Biochemist: The target is tail completion protein gp17 from Alphaproteobacteria.

Target sequence: MNSEQGAAGALVSALVTVLREVAGLSQVSDGIPLQAGDAAAVIEAGPETDWGFKGGEGAEVRVAILVTCGGETPARARLLVERTRAAVATIGPDLAGWTLVGLTMLRSRVVREAGPKWIAVVEYRARMMRATVLG

Starting nanobody: QVQLQESGGGLVQPGGSLRLSCAASGSFFSIADMGWYRQTPGNQRELVATITSGGSTNYADSLKGRFTISRENAENTVYLQMNSLKPEDTAIYYCKYFLTLAGLPLDEYWGQGTQVTVSS

The predicted pose of the binder on its target:
Amino acid sequence: MNSEQGAAGALVSALVTVLREVAGLSQVSDGIPLQAGDAAAVIEAGPETDWGFKGGEGAEVRVAILVTCGGETPARARLLVERTRAAVATIGPDLAGWTLVGLTMLRSRVVREAGPKWIAVVEYRARMMRATVLG
Amino acid sequence: QVQLQESGGGLVQPGGSLRLSCAASGSFFSIADMGWYRQTPGNQRELVATITSGGSTNYADSLKGRFTISRENAENTVYLQMNSLKPEDTAIYYCKYFLTLAGLPLDEYWGQGTQVTVSS
């Protein structure tokens, strides 16, 4: 499954694995599902961009984790964000042949949606590298 | 998966008006940016209008004052009011749903389009 993944695929697979262990998340998906239930987490990966460095293959991937949940206040969304961030901090360093060399949270926010619902958005920048095989 | 359903297209005489609607399913509409694009045969899709999740709008210069984009988050719907229609507005109109997070477009989704025909 993982032996020939690009950087974004490797990152998303790792995120799915760790987020499925987060207490309070009921659903984890790669991309927006047709139906997102209460306490669903969604991973949205951007395109890979070249993160050039001497001596190997480097990639930069931007990724967002979206969490939707119900409640009268944003408190539950904030709790799920903290649990999500804690889980994300555990990935790596080896991701399906890529080495995760940096994972930076860029921003986190909670937004009210229609009804007693909230969306949390947590955005990361991942920098990954893979050594070039020399013949 | 986001699904978009356009409606409101049809045949209209020059000078007439139409209101297009695009209903989004599957979600996170309140943080998404929305847009309308149009396409004639043999040409690339061209921007008509966009509206951000915060309500800021942008229009193609050639459509000045004739078209208005709006959104209703409670209905997960974006609208395009088209007034003073001209034959050159004849096209397939497509709804676009897109996320722009940390300044990058992450995902975009397109509807199947609705035909607008302006002729006497």

All structures and binding effects here are computed, not measured.

Numbering sequentially along each chain, what does mutating the binder's alanine 102 to leucine do?

Structural biologist: Ala102, in CDR3, only grazes the target's Arg62, Leu106 and Glu123. The variant is a better predicted binder and becomes the template. Leucine packs against the target's Arg62, Val63, Ala64 and Glu123, and its backbone hydrogen-bonds to Glu123. Neighboring CDR3 contacts also rearrange, so the gain may not come from leucine's own packing.

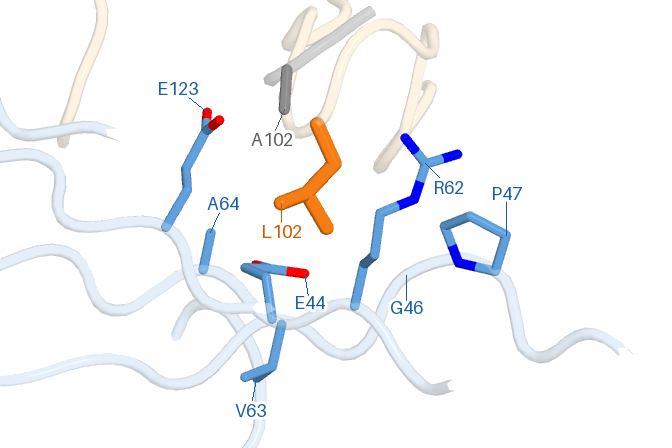
Alanine 102 to leucine near the target's Arg62 and Glu123, with the old side chain gray, the new one orange and target residues blue. Throughout, dashed lines are the polar contacts of just the one model drawn; the description keeps to bonds found in a majority of the models.

Biochemist: What about phenylalanine 28 to leucine?

Structural biologist: Phe28, in CDR1, rests on the target's Ile32, Val42, Leu66, Thr68 and Ile119. The mutation is expected to reduce affinity, so Phe28 stays. Leucine loses Val42, Thr68 and a backbone hydrogen bond to the target's Glu113; it is probably too small to cover this mostly hydrophobic patch.

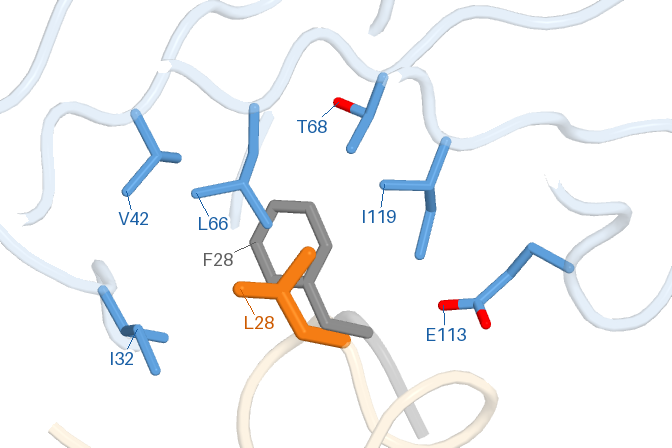
Phenylalanine 28 to leucine, with the target's Ile32, Val42, Leu66 and Ile119.

Biochemist: And leucine 102 to glycine?

Structural biologist: Leu102 contacts the target's Arg62, Val63, Ala64 and Glu123. Predicted affinity is about the same, and the template keeps leucine. Glycine hardly reaches the target, and the contacts don't explain why it matches leucine when alanine doesn't.

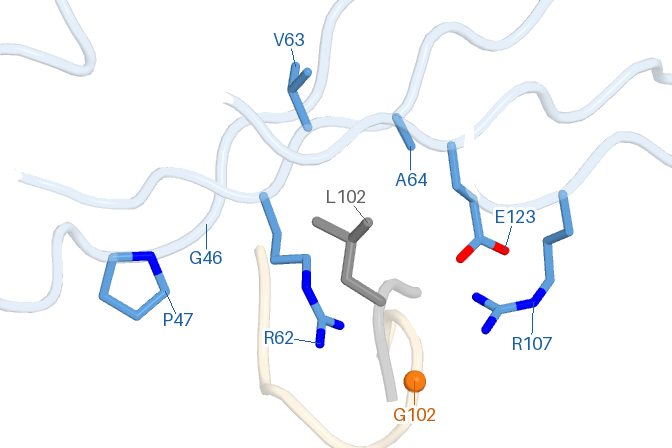
Leucine 102 to glycine, with the target's Arg62, Arg107 and Glu123.

Biochemist: How does threonine 100 to tyrosine fare?

Structural biologist: Thr100, in CDR3, just brushes the target's Arg109. The complex is predicted to be about as stable, so threonine remains. Tyrosine also only skims Arg109, suggesting that this side chain contributes little.

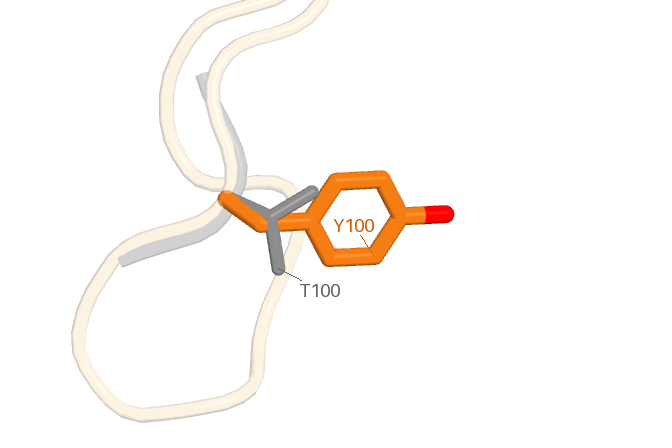
Threonine 100 to tyrosine, with no target residue close enough to draw.

Biochemist: What happens with the binder's leucine 106 to phenylalanine?

Structural biologist: This CDR3 leucine makes only glancing contact with the target's Ala45 and Gly46. The mutation is predicted to stabilize the complex greatly and joins the template. Phenylalanine lies across the target's Glu44 through Pro47 and Arg62 through Ala64. The small residues there probably leave a shallow surface that suits a broad, flat ring.

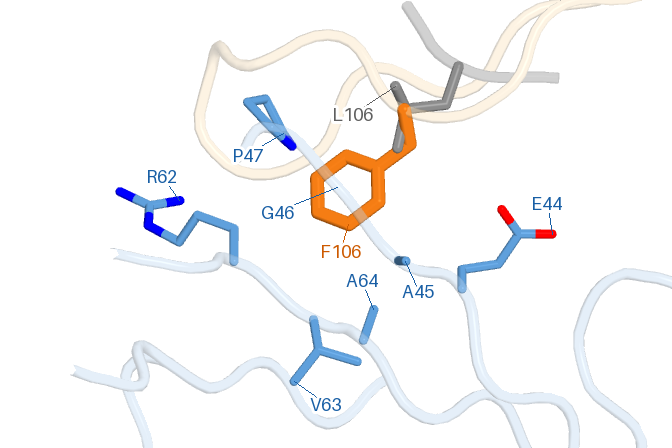
Leucine 106 to phenylalanine, with the target's Glu44 through Pro47 and Arg62 through Ala64.

Biochemist: And isoleucine 31 to leucine, in CDR1?

Structural biologist: Ile31 sits against the target's Leu66, Val111, Ile119 and Val121. This variant is a poorer predicted binder and is set aside. Leucine keeps all but Val111. Since the two side chains are equal in size, shape seems to matter here.

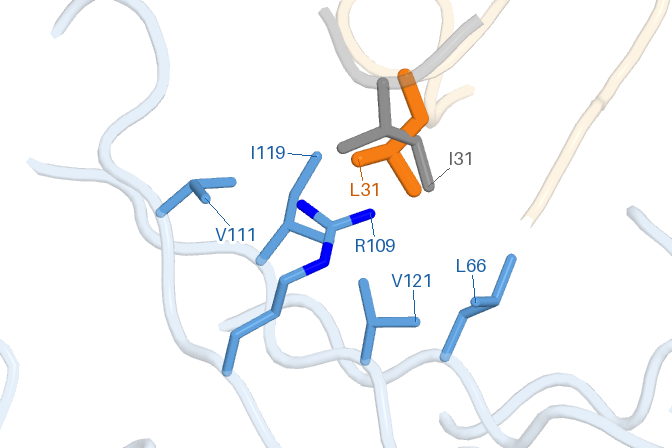
Isoleucine 31 to leucine, with the target's Leu66, Val111, Ile119 and Val121.

Biochemist: What does aspartate 107 to tyrosine do?

Structural biologist: Asp107, in CDR3, lies against the target's Glu44, which is also negative. The mutation is expected to reduce affinity sharply and is dropped. Tyrosine hydrogen-bonds to Glu44 and reaches the target's Ile32, but the nanobody shifts, and its Val2 and Tyr97 lose Ile32. The bulky ring likely displaces useful packing.

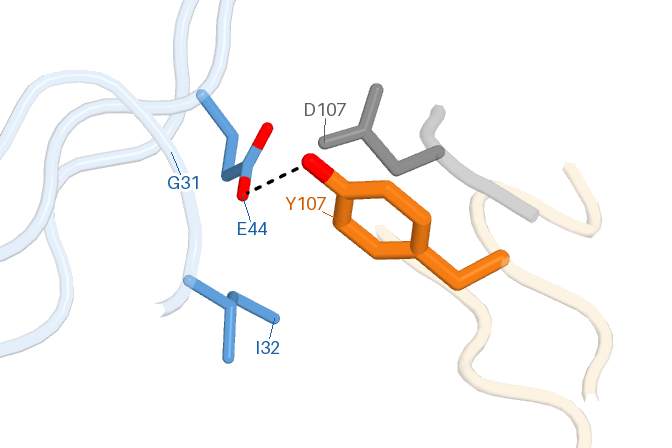
Aspartate 107 to tyrosine, with the target's Ile32 and Glu44.

Biochemist: How about leucine 99 to aspartate?

Structural biologist: Leu99, in CDR3, leans on the target's Glu44. The variant is a far poorer predicted binder, so leucine stays. No reliable bound arrangement emerges, though repulsion between aspartate and Glu44 is a plausible cause.

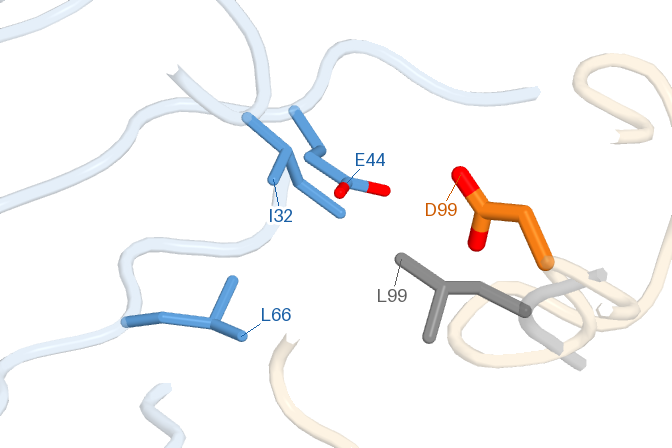
Leucine 99 to aspartate, with the target's Ile32, Glu44 and Leu66.

Biochemist: And isoleucine 31 to tyrosine?

Structural biologist: Ile31 nestles among the target's Leu66, Val111, Ile119 and Val121. Tyrosine is predicted to destabilize the complex severely and is not kept. The nanobody cannot be placed with confidence; perhaps the large, polar-tipped ring doesn't fit this aliphatic cluster.

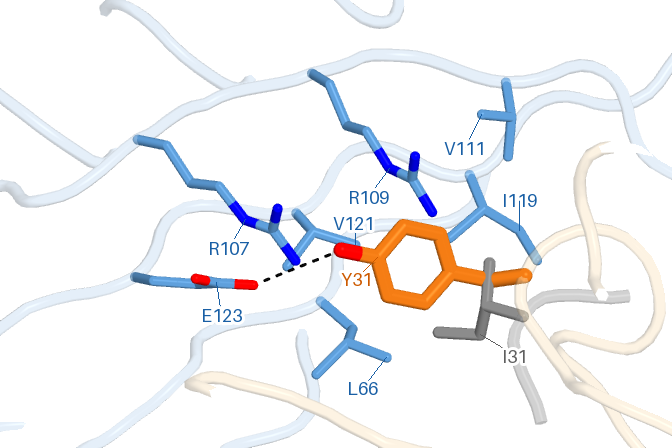
Isoleucine 31 to tyrosine, with the target's Leu66, Val111, Ile119 and Val121.

Biochemist: What about phenylalanine 28 to aspartate?

Structural biologist: Phe28 covers the patch around the target's Val42, Leu66 and Ile119. Aspartate is expected to reduce affinity greatly, leaving the template unchanged. Its contacts are too uncertain to describe, but burying a charge on hydrophobic residues would likely be costly.

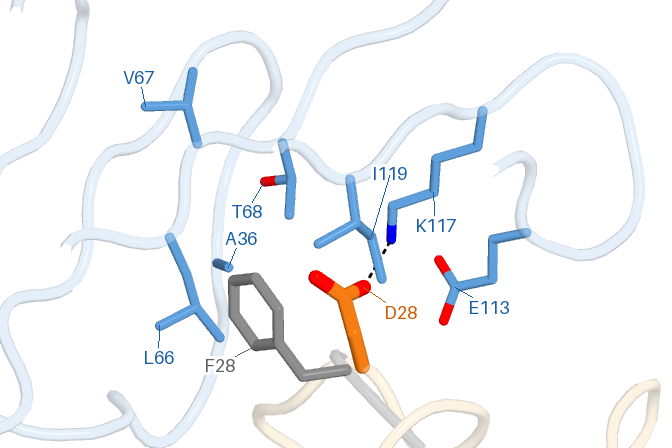
Phenylalanine 28 to aspartate, with the target's Leu66, Thr68 and Ile119.

Biochemist: And phenylalanine 28 to arginine?

Structural biologist: Taking the ring off that same patch again gives a far poorer predicted binder, so Phe28 remains. Arginine forms a salt bridge with the target's Glu44 but loses Val42, Thr68 and Ile119. The nanobody shifts, and its Gln1 and Val2 let go of the target's Ile32. The charge pair apparently cannot repay the lost packing.

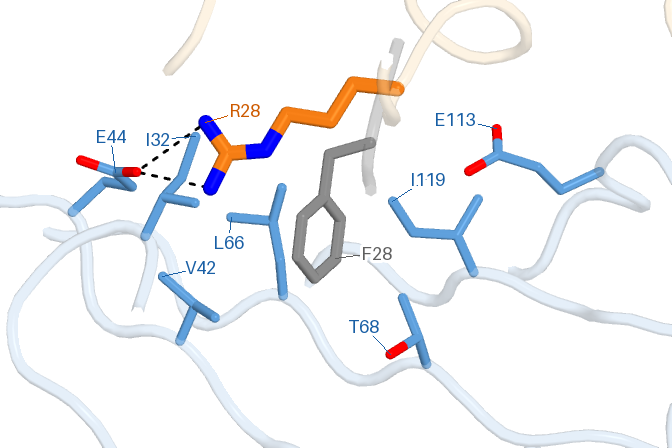
Phenylalanine 28 to arginine, with the target's Ile32, Glu44 and Leu66.

Biochemist: How does leucine 102 to phenylalanine fare?

Structural biologist: In the current template, Leu102 touches the target's Leu106, Arg107 and Glu123. Expected affinity is essentially unchanged, and leucine is retained. The ring trades the target's Leu106 for Arg109 and Val121, suggesting a site with room for different shapes.

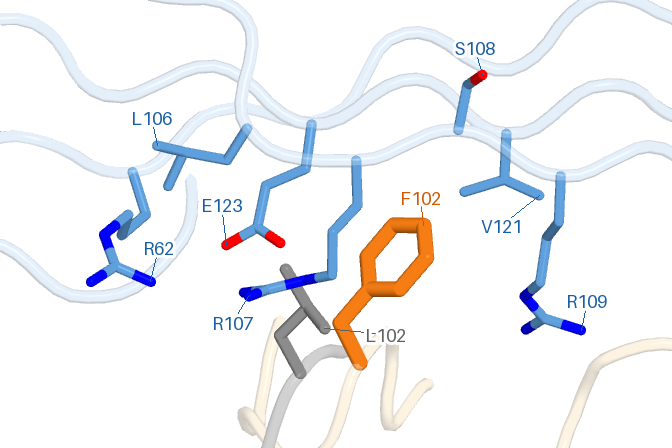
Leucine 102 to phenylalanine, with the target's Arg107, Arg109, Val121 and Glu123.

Biochemist: What does phenylalanine 106 to asparagine do?

Structural biologist: Phe106 spans the target's Glu44 through Pro47 and Arg62 through Ala64. The mutation is predicted to destabilize the complex strongly and is discarded. Asparagine retains only Gly46, probably being too small and polar to cover that surface.

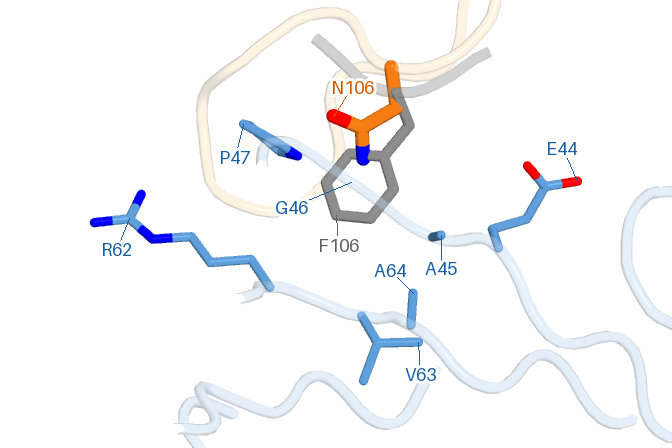
Phenylalanine 106 to asparagine, with the target's Gly46, Pro47 and Arg62.

Biochemist: And aspartate 107 to serine?

Structural biologist: Asp107 still faces the like charge of the target's Glu44. Serine is expected to enhance affinity, and this variant becomes the template. Ser107 hydrogen-bonds to Glu44, likely relieving the repulsion without tyrosine's bulk.

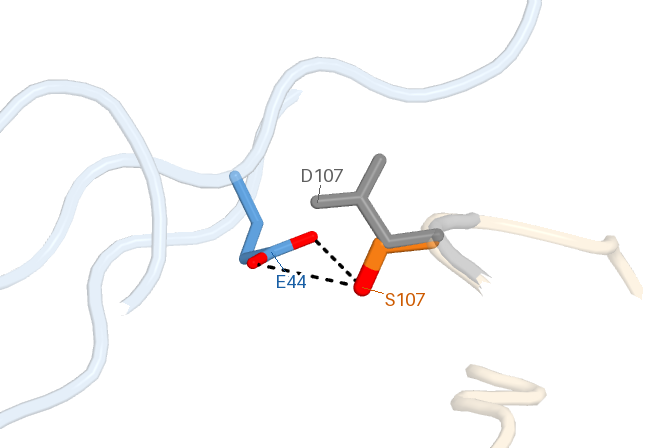
Aspartate 107 to serine, with the target's Glu44.

Biochemist: What about leucine 101 to asparagine?

Structural biologist: Leu101, in CDR3, rests against the target's Val121. The variant is a much poorer predicted binder, so leucine stays. Asparagine hydrogen-bonds to the target's Glu123 instead, while the binder's Leu104 loses the target's Pro47 and Arg62. The polar bond seems a poor exchange for that packing.

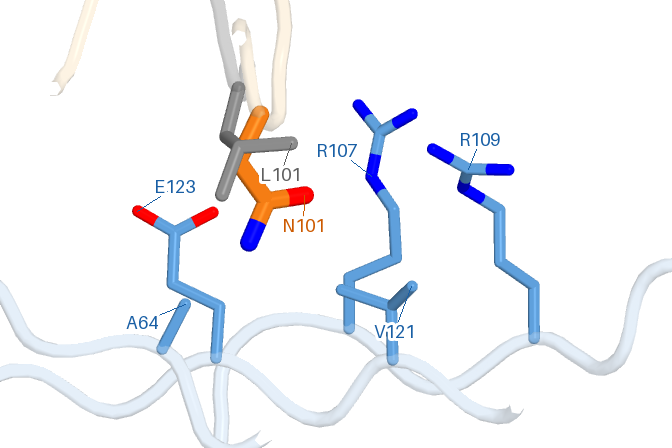
Leucine 101 to asparagine, with the target's Val121 and Glu123.

Biochemist: Which design is best overall?

Structural biologist: The one combining alanine 102 to leucine, leucine 106 to phenylalanine and aspartate 107 to serine. It is a far better predicted binder than the starting nanobody, with a confidently modelled interface.

Final sequence: QVQLQESGGGLVQPGGSLRLSCAASGSFFSIADMGWYRQTPGNQRELVATITSGGSTNYADSLKGRFTISRENAENTVYLQMNSLKPEDTAIYYCKYFLTLLGLPFSEYWGQGTQVTVSS

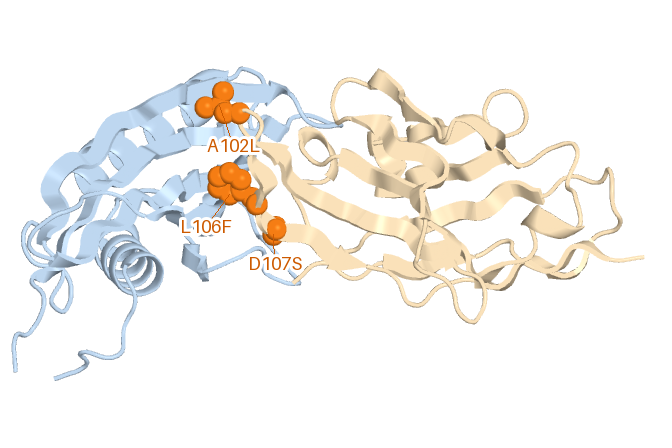
The final complex, with the target pale blue, the binder pale orange and the mutated side chains as orange spheres.

Biochemist: So what does this target want from a binder?

Structural biologist: The predictions favor hydrophobic coverage of its strands by CDR1 and CDR3. That means phenylalanine at binder position 28, on the patch around the target's Val42 and Leu66, and another at 106, over the target's Gly46 and Arg62. They also favor isoleucine at binder position 31, leucines at 99 and 101, and a small, neutral hydrogen-bonding residue at 107, facing the target's Glu44. Binder positions 100 and 102 are more forgiving, although leucine is preferred to alanine at 102.

In the binder, the predictions argue against smaller or charged residues at 28, tyrosine at 31 or 107, asparagine at 101 or 106, and negative charge near the target's Glu44. A new hydrogen bond or salt bridge is not expected to help here when it displaces well-fitted hydrophobic packing.